Antibody Fv design against a DUF357 domain-containing protein

The target was a DUF357 domain-containing protein from Candidatus Bathyarchaeota archaeon.

Target sequence: MKKCKDKAEAYIKKIESVFIKVKFKDSRKEVNEIFDYAKRYWLDAKYFFNEKDFASALACISYAEGILDALRLLNLIEFNWE

Starting Fv, with each chain numbered sequentially: VH: QVQLQESGAELVRPGASVKLSCKASGYTFTFFPMNWVKQRPGQGLEWIGNIYPRRDKTNYNQKFKDKATLTVDKSSNTAYIQLSSPTSEDSAVYYCTRMDINGSYWGQGTTLTVSA VL: DIQLTQSPALMSASPGEKVTMTCSASSSLLYIYWYQQKPRSSPKPWIYLTSKLTSGVPARFSGSGSGTSYSLTISSMEAEDAATYYCQQYGYTSSTFGGGTKLELK

Every structure described here, and every rise, fall or lack of change in binding, was computed rather than measured.

The first variant changed light-chain Tyr92 to Arg in CDR-L3, and computed binding went down sharply against the starting design, which served as the initial template. The tyrosine had rested against target Lys46, Tyr47 and Asn50, whereas the arginine variant could not be placed reliably on the target. Losing an aromatic face and bringing a positive charge near target Lys46 may both have contributed.

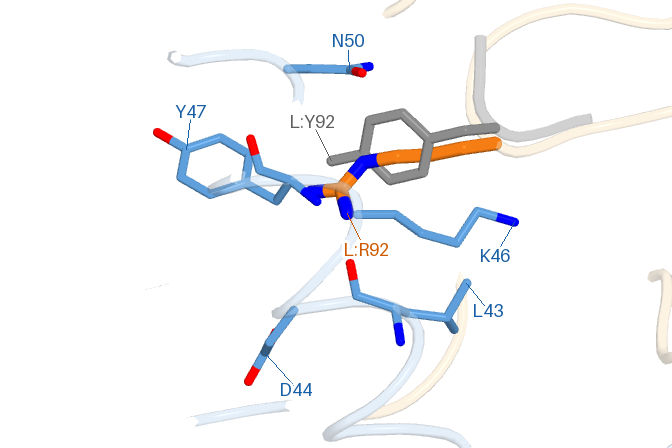
Light-chain Tyr92 to Arg, overlaid on the template's pose, with the old side chain in gray, the new one in orange and target Leu43, Asp44, Lys46, Tyr47 and Asn50 in blue. Dashes in these pictures mark polar contacts in a single prediction; the discussion ignores those that don't recur across predictions.

Changing light-chain Leu30 to Tyr in CDR-L1 also sent computed binding far down. The leucine had only grazed target Glu16, yet the tyrosine left no dependable model of the complex. So faint an original contact did not explain the size of the loss, although the larger ring may have been hard for the loop to accommodate.

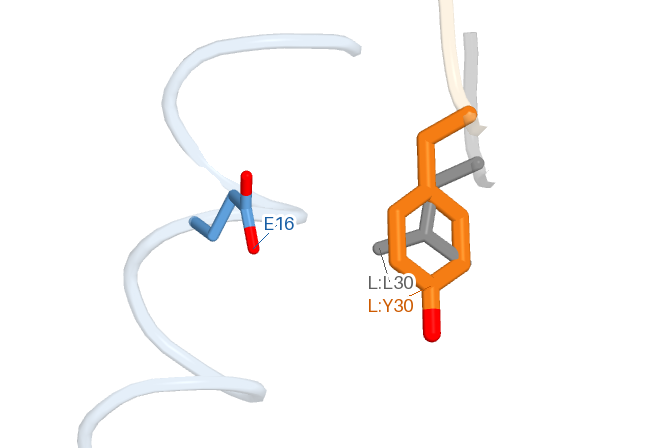
Light-chain Leu30 to Tyr, with target Glu16.

With light-chain Leu30 to Ile, computed binding stayed about level, and the template kept its leucine. The isomer made no persistent contact with the target, so the marginal touch on target Glu16 appeared dispensable. Together, the two variants suggested that side-chain size or character mattered more here than that contact.

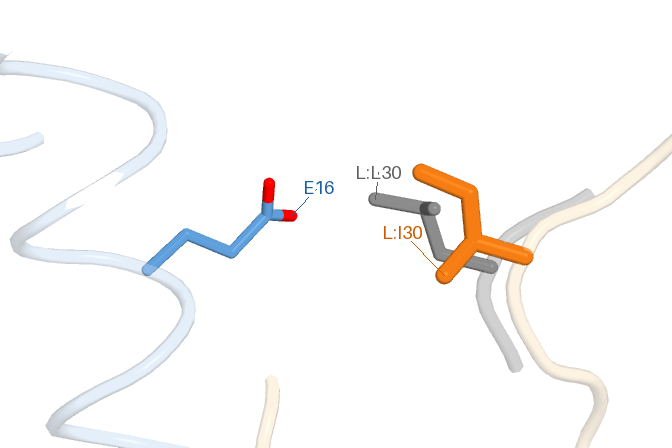
Light-chain Leu30 to Ile, with target Glu16.

In CDR-H2, heavy-chain Arg55 to Glu brought computed binding down steeply. The arginine had lain against target Tyr47, while the glutamate variant had no well-defined binding position. Glutamate is shorter and less suited to covering an aromatic ring, and its negative charge was probably unwelcome near target Asp44.

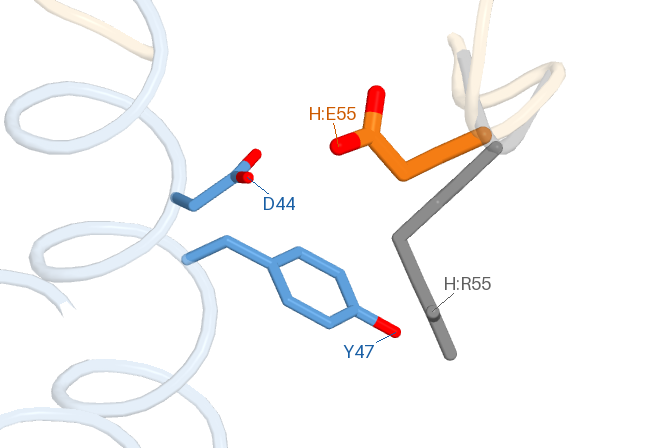
Heavy-chain Arg55 to Glu, overlaid on the template's pose, with target Asp44 and Tyr47.

The substitution of light-chain Tyr31 to Phe in CDR-L1 produced a large drop in computed binding. The tyrosine had hydrogen-bonded to target Glu16 and packed against both that residue and target Ile20. With phenylalanine, the placement of the Fv became uncertain. Because the two side chains differ only by a hydroxyl, the likeliest cause was the loss of a hydrogen-bond donor for the target carboxylate.

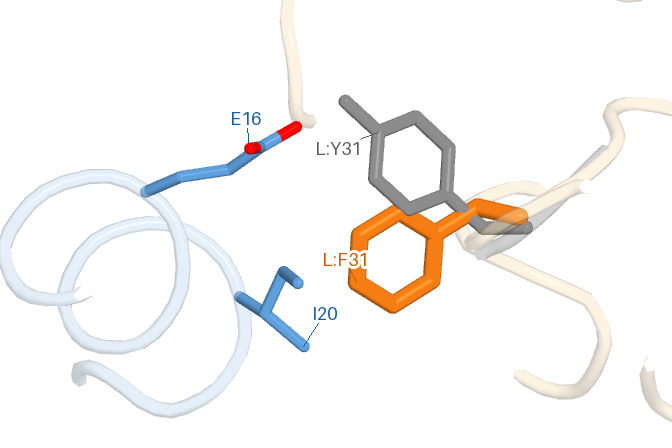
Light-chain Tyr31 to Phe, overlaid on the template's pose, with target Glu16 and Ile20.

The next variant took heavy-chain Ile101 to Leu in CDR-H3, and computed binding fell a long way. The isoleucine had fitted against target Glu16, Phe19 and Trp42, and no trustworthy arrangement emerged for leucine. The substitution kept size and hydrophobicity but moved the branch point, which suggested that this largely aromatic patch, or the loop facing it, depended on a particular side-chain shape.

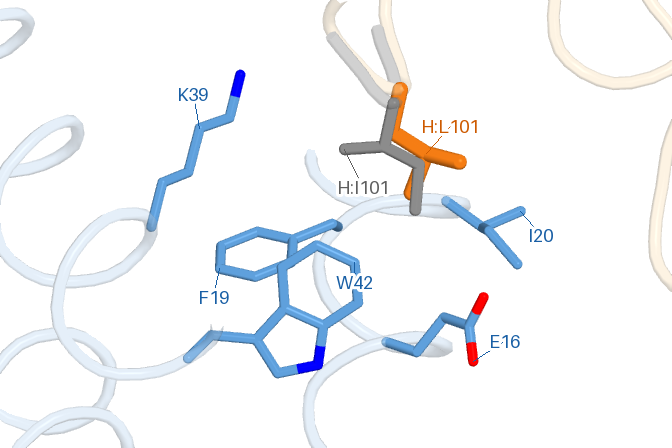
Heavy-chain Ile101 to Leu, overlaid on the template's pose, with target Glu16, Phe19, Ile20, Lys39 and Trp42.

Light-chain Leu49 to Arg, in CDR-L2, drove computed binding far below the template's. The leucine had made a nonpolar contact with target Ile20, and the arginine variant could not be positioned with confidence. A long, charged side chain was presumably a poor partner for an aliphatic surface, where it would shed water without gaining a countercharge.

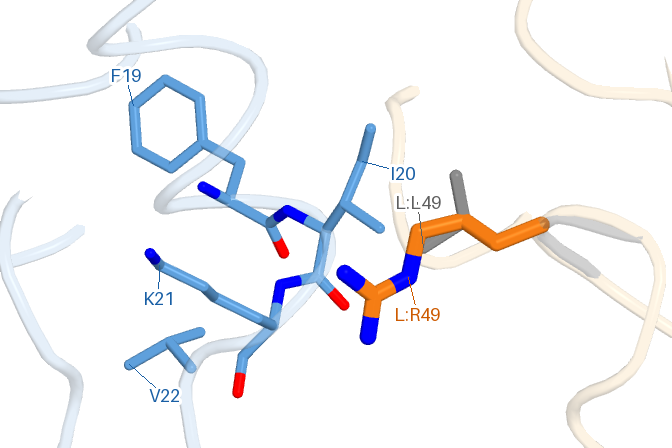
Light-chain Leu49 to Arg, overlaid on the template's pose, with target Phe19, Ile20, Lys21 and Val22.

Heavy-chain Arg55 to Tyr made computed binding go up, and this variant became the template. Where the arginine had packed only against target Tyr47, the tyrosine kept that contact, packed against target Asp44 as well and hydrogen-bonded to it. A ring carrying a polar group appeared to suit a stretch of helix that presented an aromatic residue and an acid one turn apart.

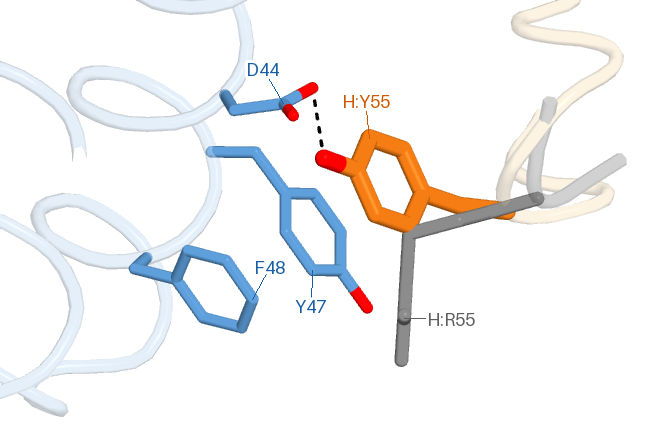
Heavy-chain Arg55 to Tyr, with target Asp44, Tyr47 and Phe48.

At the same position, heavy-chain Tyr55 to His left computed binding essentially unchanged, so the tyrosine stayed. Histidine preserved the hydrogen bond to target Asp44 and the contact with target Tyr47, while trading packing on target Asp44 for packing on target Phe48. Elsewhere, heavy-chain Lys57 gained a salt bridge to target Glu51, and heavy-chain Arg98 was no longer close to the like charge of target Lys39. These shifts brought no clear net gain, and either polar ring seemed able to fill the role.

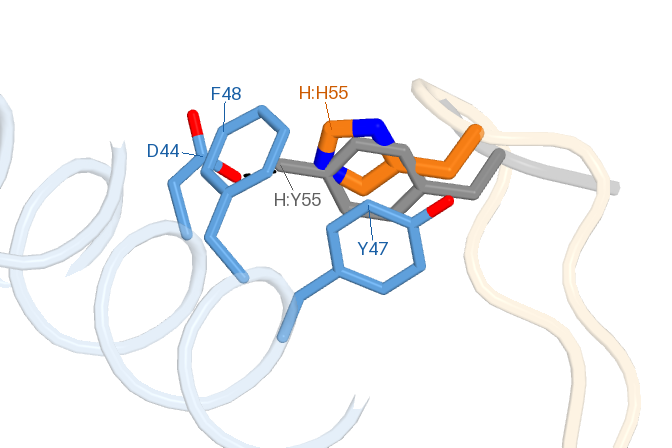
Heavy-chain Tyr55 to His, with target Asp44, Tyr47 and Phe48.

After light-chain Leu49 to Ile, computed binding again held steady, and the substitution was not carried forward. Isoleucine sat against target Ile20 just as leucine had. Set beside the arginine result, this implied that the position needed nonpolar character but was tolerant of different branching, unlike heavy-chain position 101.

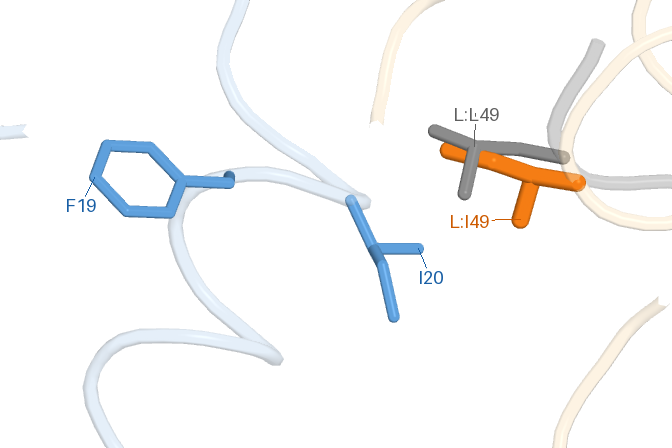
Light-chain Leu49 to Ile, with target Phe19 and Ile20.

Changing heavy-chain Lys57 to Leu in CDR-H2 took computed binding down by a wide margin. The lysine had only brushed target Glu51 in the template, and the leucine found no lasting partner. Light-chain Tyr92 gained a contact with target Leu43, but packing was lost between heavy-chain Phe32 and target Leu43, heavy-chain Asp100 and target Lys39, and light-chain Tyr31 and target Glu16. Attraction between the lysine and target Glu51 may have helped orient the Fv, though the direct contact alone was too slight to account for the result.

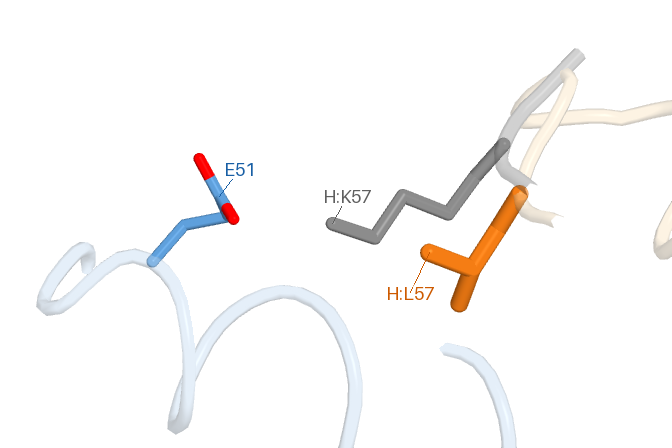
Heavy-chain Lys57 to Leu, with target Glu51.

Heavy-chain Tyr55 to Gly lowered computed binding greatly. Removing the side chain eliminated the hydrogen bond to target Asp44 and the packing against target Asp44 and Tyr47, and neighbouring heavy-chain Arg54 also stopped packing against target Arg40. Beyond leaving that surface uncovered, glycine may have made CDR-H2 more flexible.

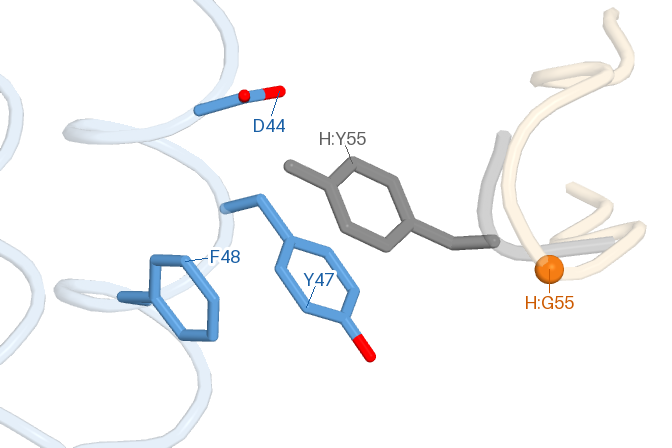
Heavy-chain Tyr55 to Gly, with target Asp44, Tyr47 and Phe48.

In CDR-H1, the variant with heavy-chain Phe31 to Leu saw computed binding go down. The phenylalanine had spanned target Asp36, Tyr37 and Arg40, while leucine reached only the last two. The close approach of heavy-chain Arg98 to target Lys39 also disappeared, without offsetting the loss. Hydrophobicity alone seemed insufficient where a broad, flat ring could cover more of the helix.

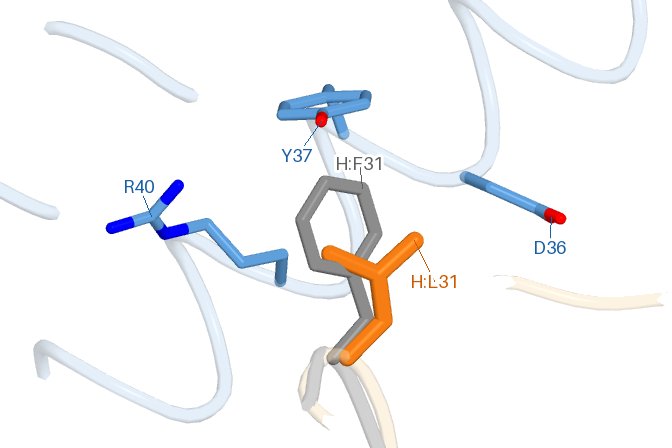
Heavy-chain Phe31 to Leu, with target Asp36, Tyr37 and Arg40.

With heavy-chain Asp100 to Trp in CDR-H3, computed binding dropped heavily. The aspartate had packed against target Lys39 and formed a salt bridge with it. Tryptophan touched a wider surface, made up of target Phe19, Lys39, Trp42 and Leu43, but could not pair with the charge. Heavy-chain Asn102 also lost its hydrogen bond to target Lys39, and heavy-chain Tyr55 its packing against target Asp44. The added nonpolar contact apparently could not make up for depriving the target lysine of its polar partners.

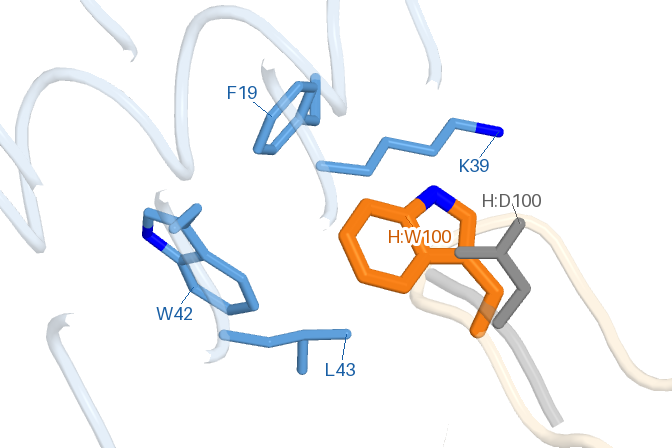
Heavy-chain Asp100 to Trp, with target Phe19, Lys39, Trp42 and Leu43.

Next came heavy-chain Tyr55 to Lys, for which computed binding went far down. The tyrosine's contacts with target Asp44 and Tyr47 gave way to a complex too uncertain to interpret. Although lysine could in principle have paired with the target aspartate, a flexible chain with a positive tip appeared to be no replacement for a flat, hydrogen-bonding ring.

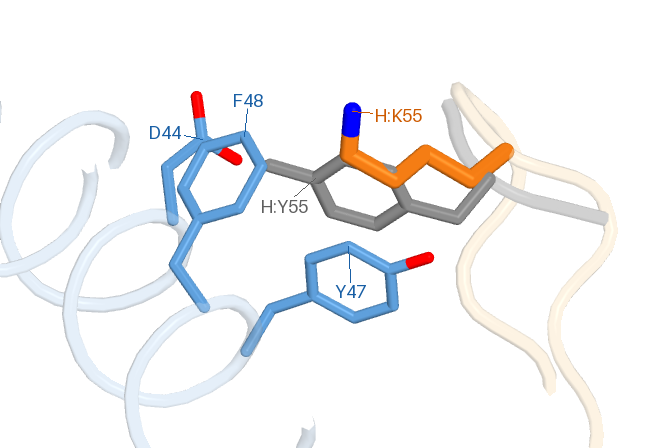
Heavy-chain Tyr55 to Lys, with target Asp44, Tyr47 and Phe48.

The substitution of heavy-chain Asn102 to His in CDR-H3 raised computed binding, and it joined heavy-chain Tyr55 in the template. The asparagine had hydrogen-bonded to the backbone of target Phe19 and to target Lys39. Histidine kept both bonds and added packing against target Phe19, Phe35 and Lys39, so the gain probably came from supplying a ring without giving up the polar interactions. Heavy-chain Arg98 also ceased to sit near target Lys39, but that had happened in earlier variants that brought no improvement.

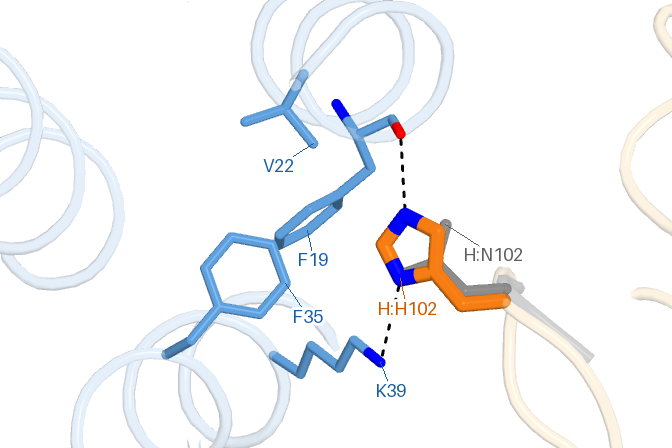
Heavy-chain Asn102 to His, with target Phe19, Val22, Phe35 and Lys39.

On this template, heavy-chain Phe31 to Lys pushed computed binding sharply down. Like leucine before it, lysine retained the contacts with target Tyr37 and Arg40 and lost the one with target Asp36, forming no salt bridge to that acid. Placing a positive charge beside target Arg40 may have added to the cost of removing the ring.

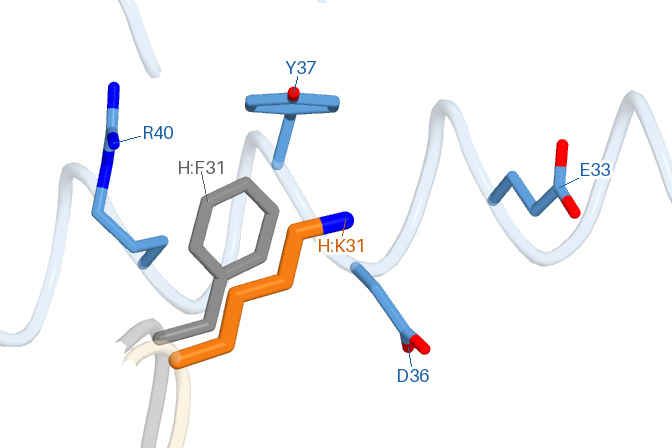
Heavy-chain Phe31 to Lys, with target Glu33, Asp36, Tyr37 and Arg40.

With heavy-chain Pro33 to Leu in CDR-H1, computed binding went up, and the substitution was kept. Proline had scarcely reached target Leu43, whereas leucine packed against it. The surroundings adjusted too: heavy-chain Tyr52 gained packing against target Asp44 and light-chain Tyr92 against target Leu43, while heavy-chain Phe32 lost its contacts with target Lys39 and Leu43. Better hydrophobic coverage of target Leu43 was a plausible cause, though releasing proline's backbone constraint may also have helped.

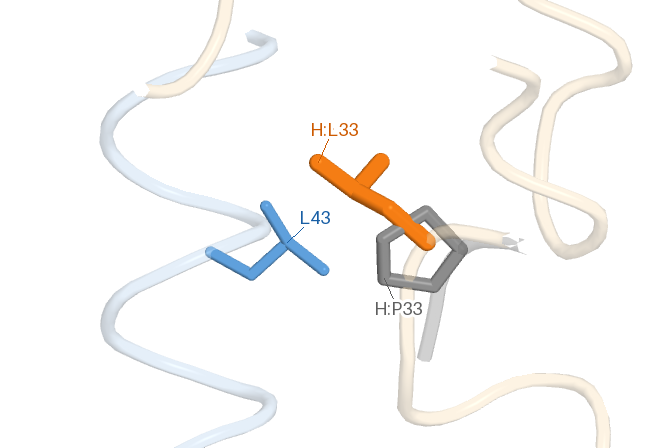
Heavy-chain Pro33 to Leu, with target Leu43.

The best design overall carried three heavy-chain substitutions, Pro33 to Leu, Arg55 to Tyr and Asn102 to His, with the light chain unchanged. Its computed binding was far above that of the starting Fv, and its interface was predicted with confidence.

Final Fv: VH: QVQLQESGAELVRPGASVKLSCKASGYTFTFFLMNWVKQRPGQGLEWIGNIYPRYDKTNYNQKFKDKATLTVDKSSNTAYIQLSSPTSEDSAVYYCTRMDIHGSYWGQGTTLTVSA VL: DIQLTQSPALMSASPGEKVTMTCSASSSLLYIYWYQQKPRSSPKPWIYLTSKLTSGVPARFSGSGSGTSYSLTISSMEAEDAATYYCQQYGYTSSTFGGGTKLELK

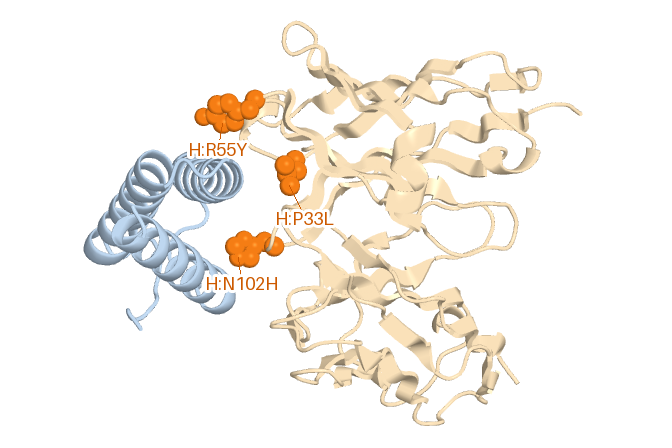
The whole final complex, with the target in pale blue, the Fv in pale orange and the side chains that differ from the start as orange spheres.

Taken together, the predictions favored added packing that left existing polar interactions intact. In CDR-H3, that meant an acid at heavy-chain position 100 to pair with target Lys39, isoleucine at 101 against target Phe19 and Trp42, and histidine at 102 to combine hydrogen bonds with ring contacts. Along the target helix from Asp36 to Glu51, they favored phenylalanine at heavy-chain position 31, leucine at 33 over target Leu43, tyrosine or histidine at 55 for target Asp44 and Tyr47, and lysine at 57, which in the final model formed a salt bridge with target Glu51. Heavy-chain Tyr52 and Arg54 also engaged target Asp44, by a hydrogen bond and a salt bridge respectively, but neither was varied.

On the light chain, the predictions favored Tyr31 with its hydroxyl directed at target Glu16, Tyr92 against the target surface around Lys46 and Tyr47, and leucine or isoleucine at positions 30 and 49, the latter facing target Ile20. They disfavored arginine at light-chain positions 49 and 92, tyrosine at light-chain position 30, leucine or lysine at heavy-chain position 31, and glutamate, lysine or glycine at heavy-chain position 55. They also argued against exchanging the charged partners of target Lys39 and Glu51 for hydrophobic residues, and against assuming that a conservative substitution was safe, since removing one hydroxyl or moving one methyl branch was enough to send computed binding far down.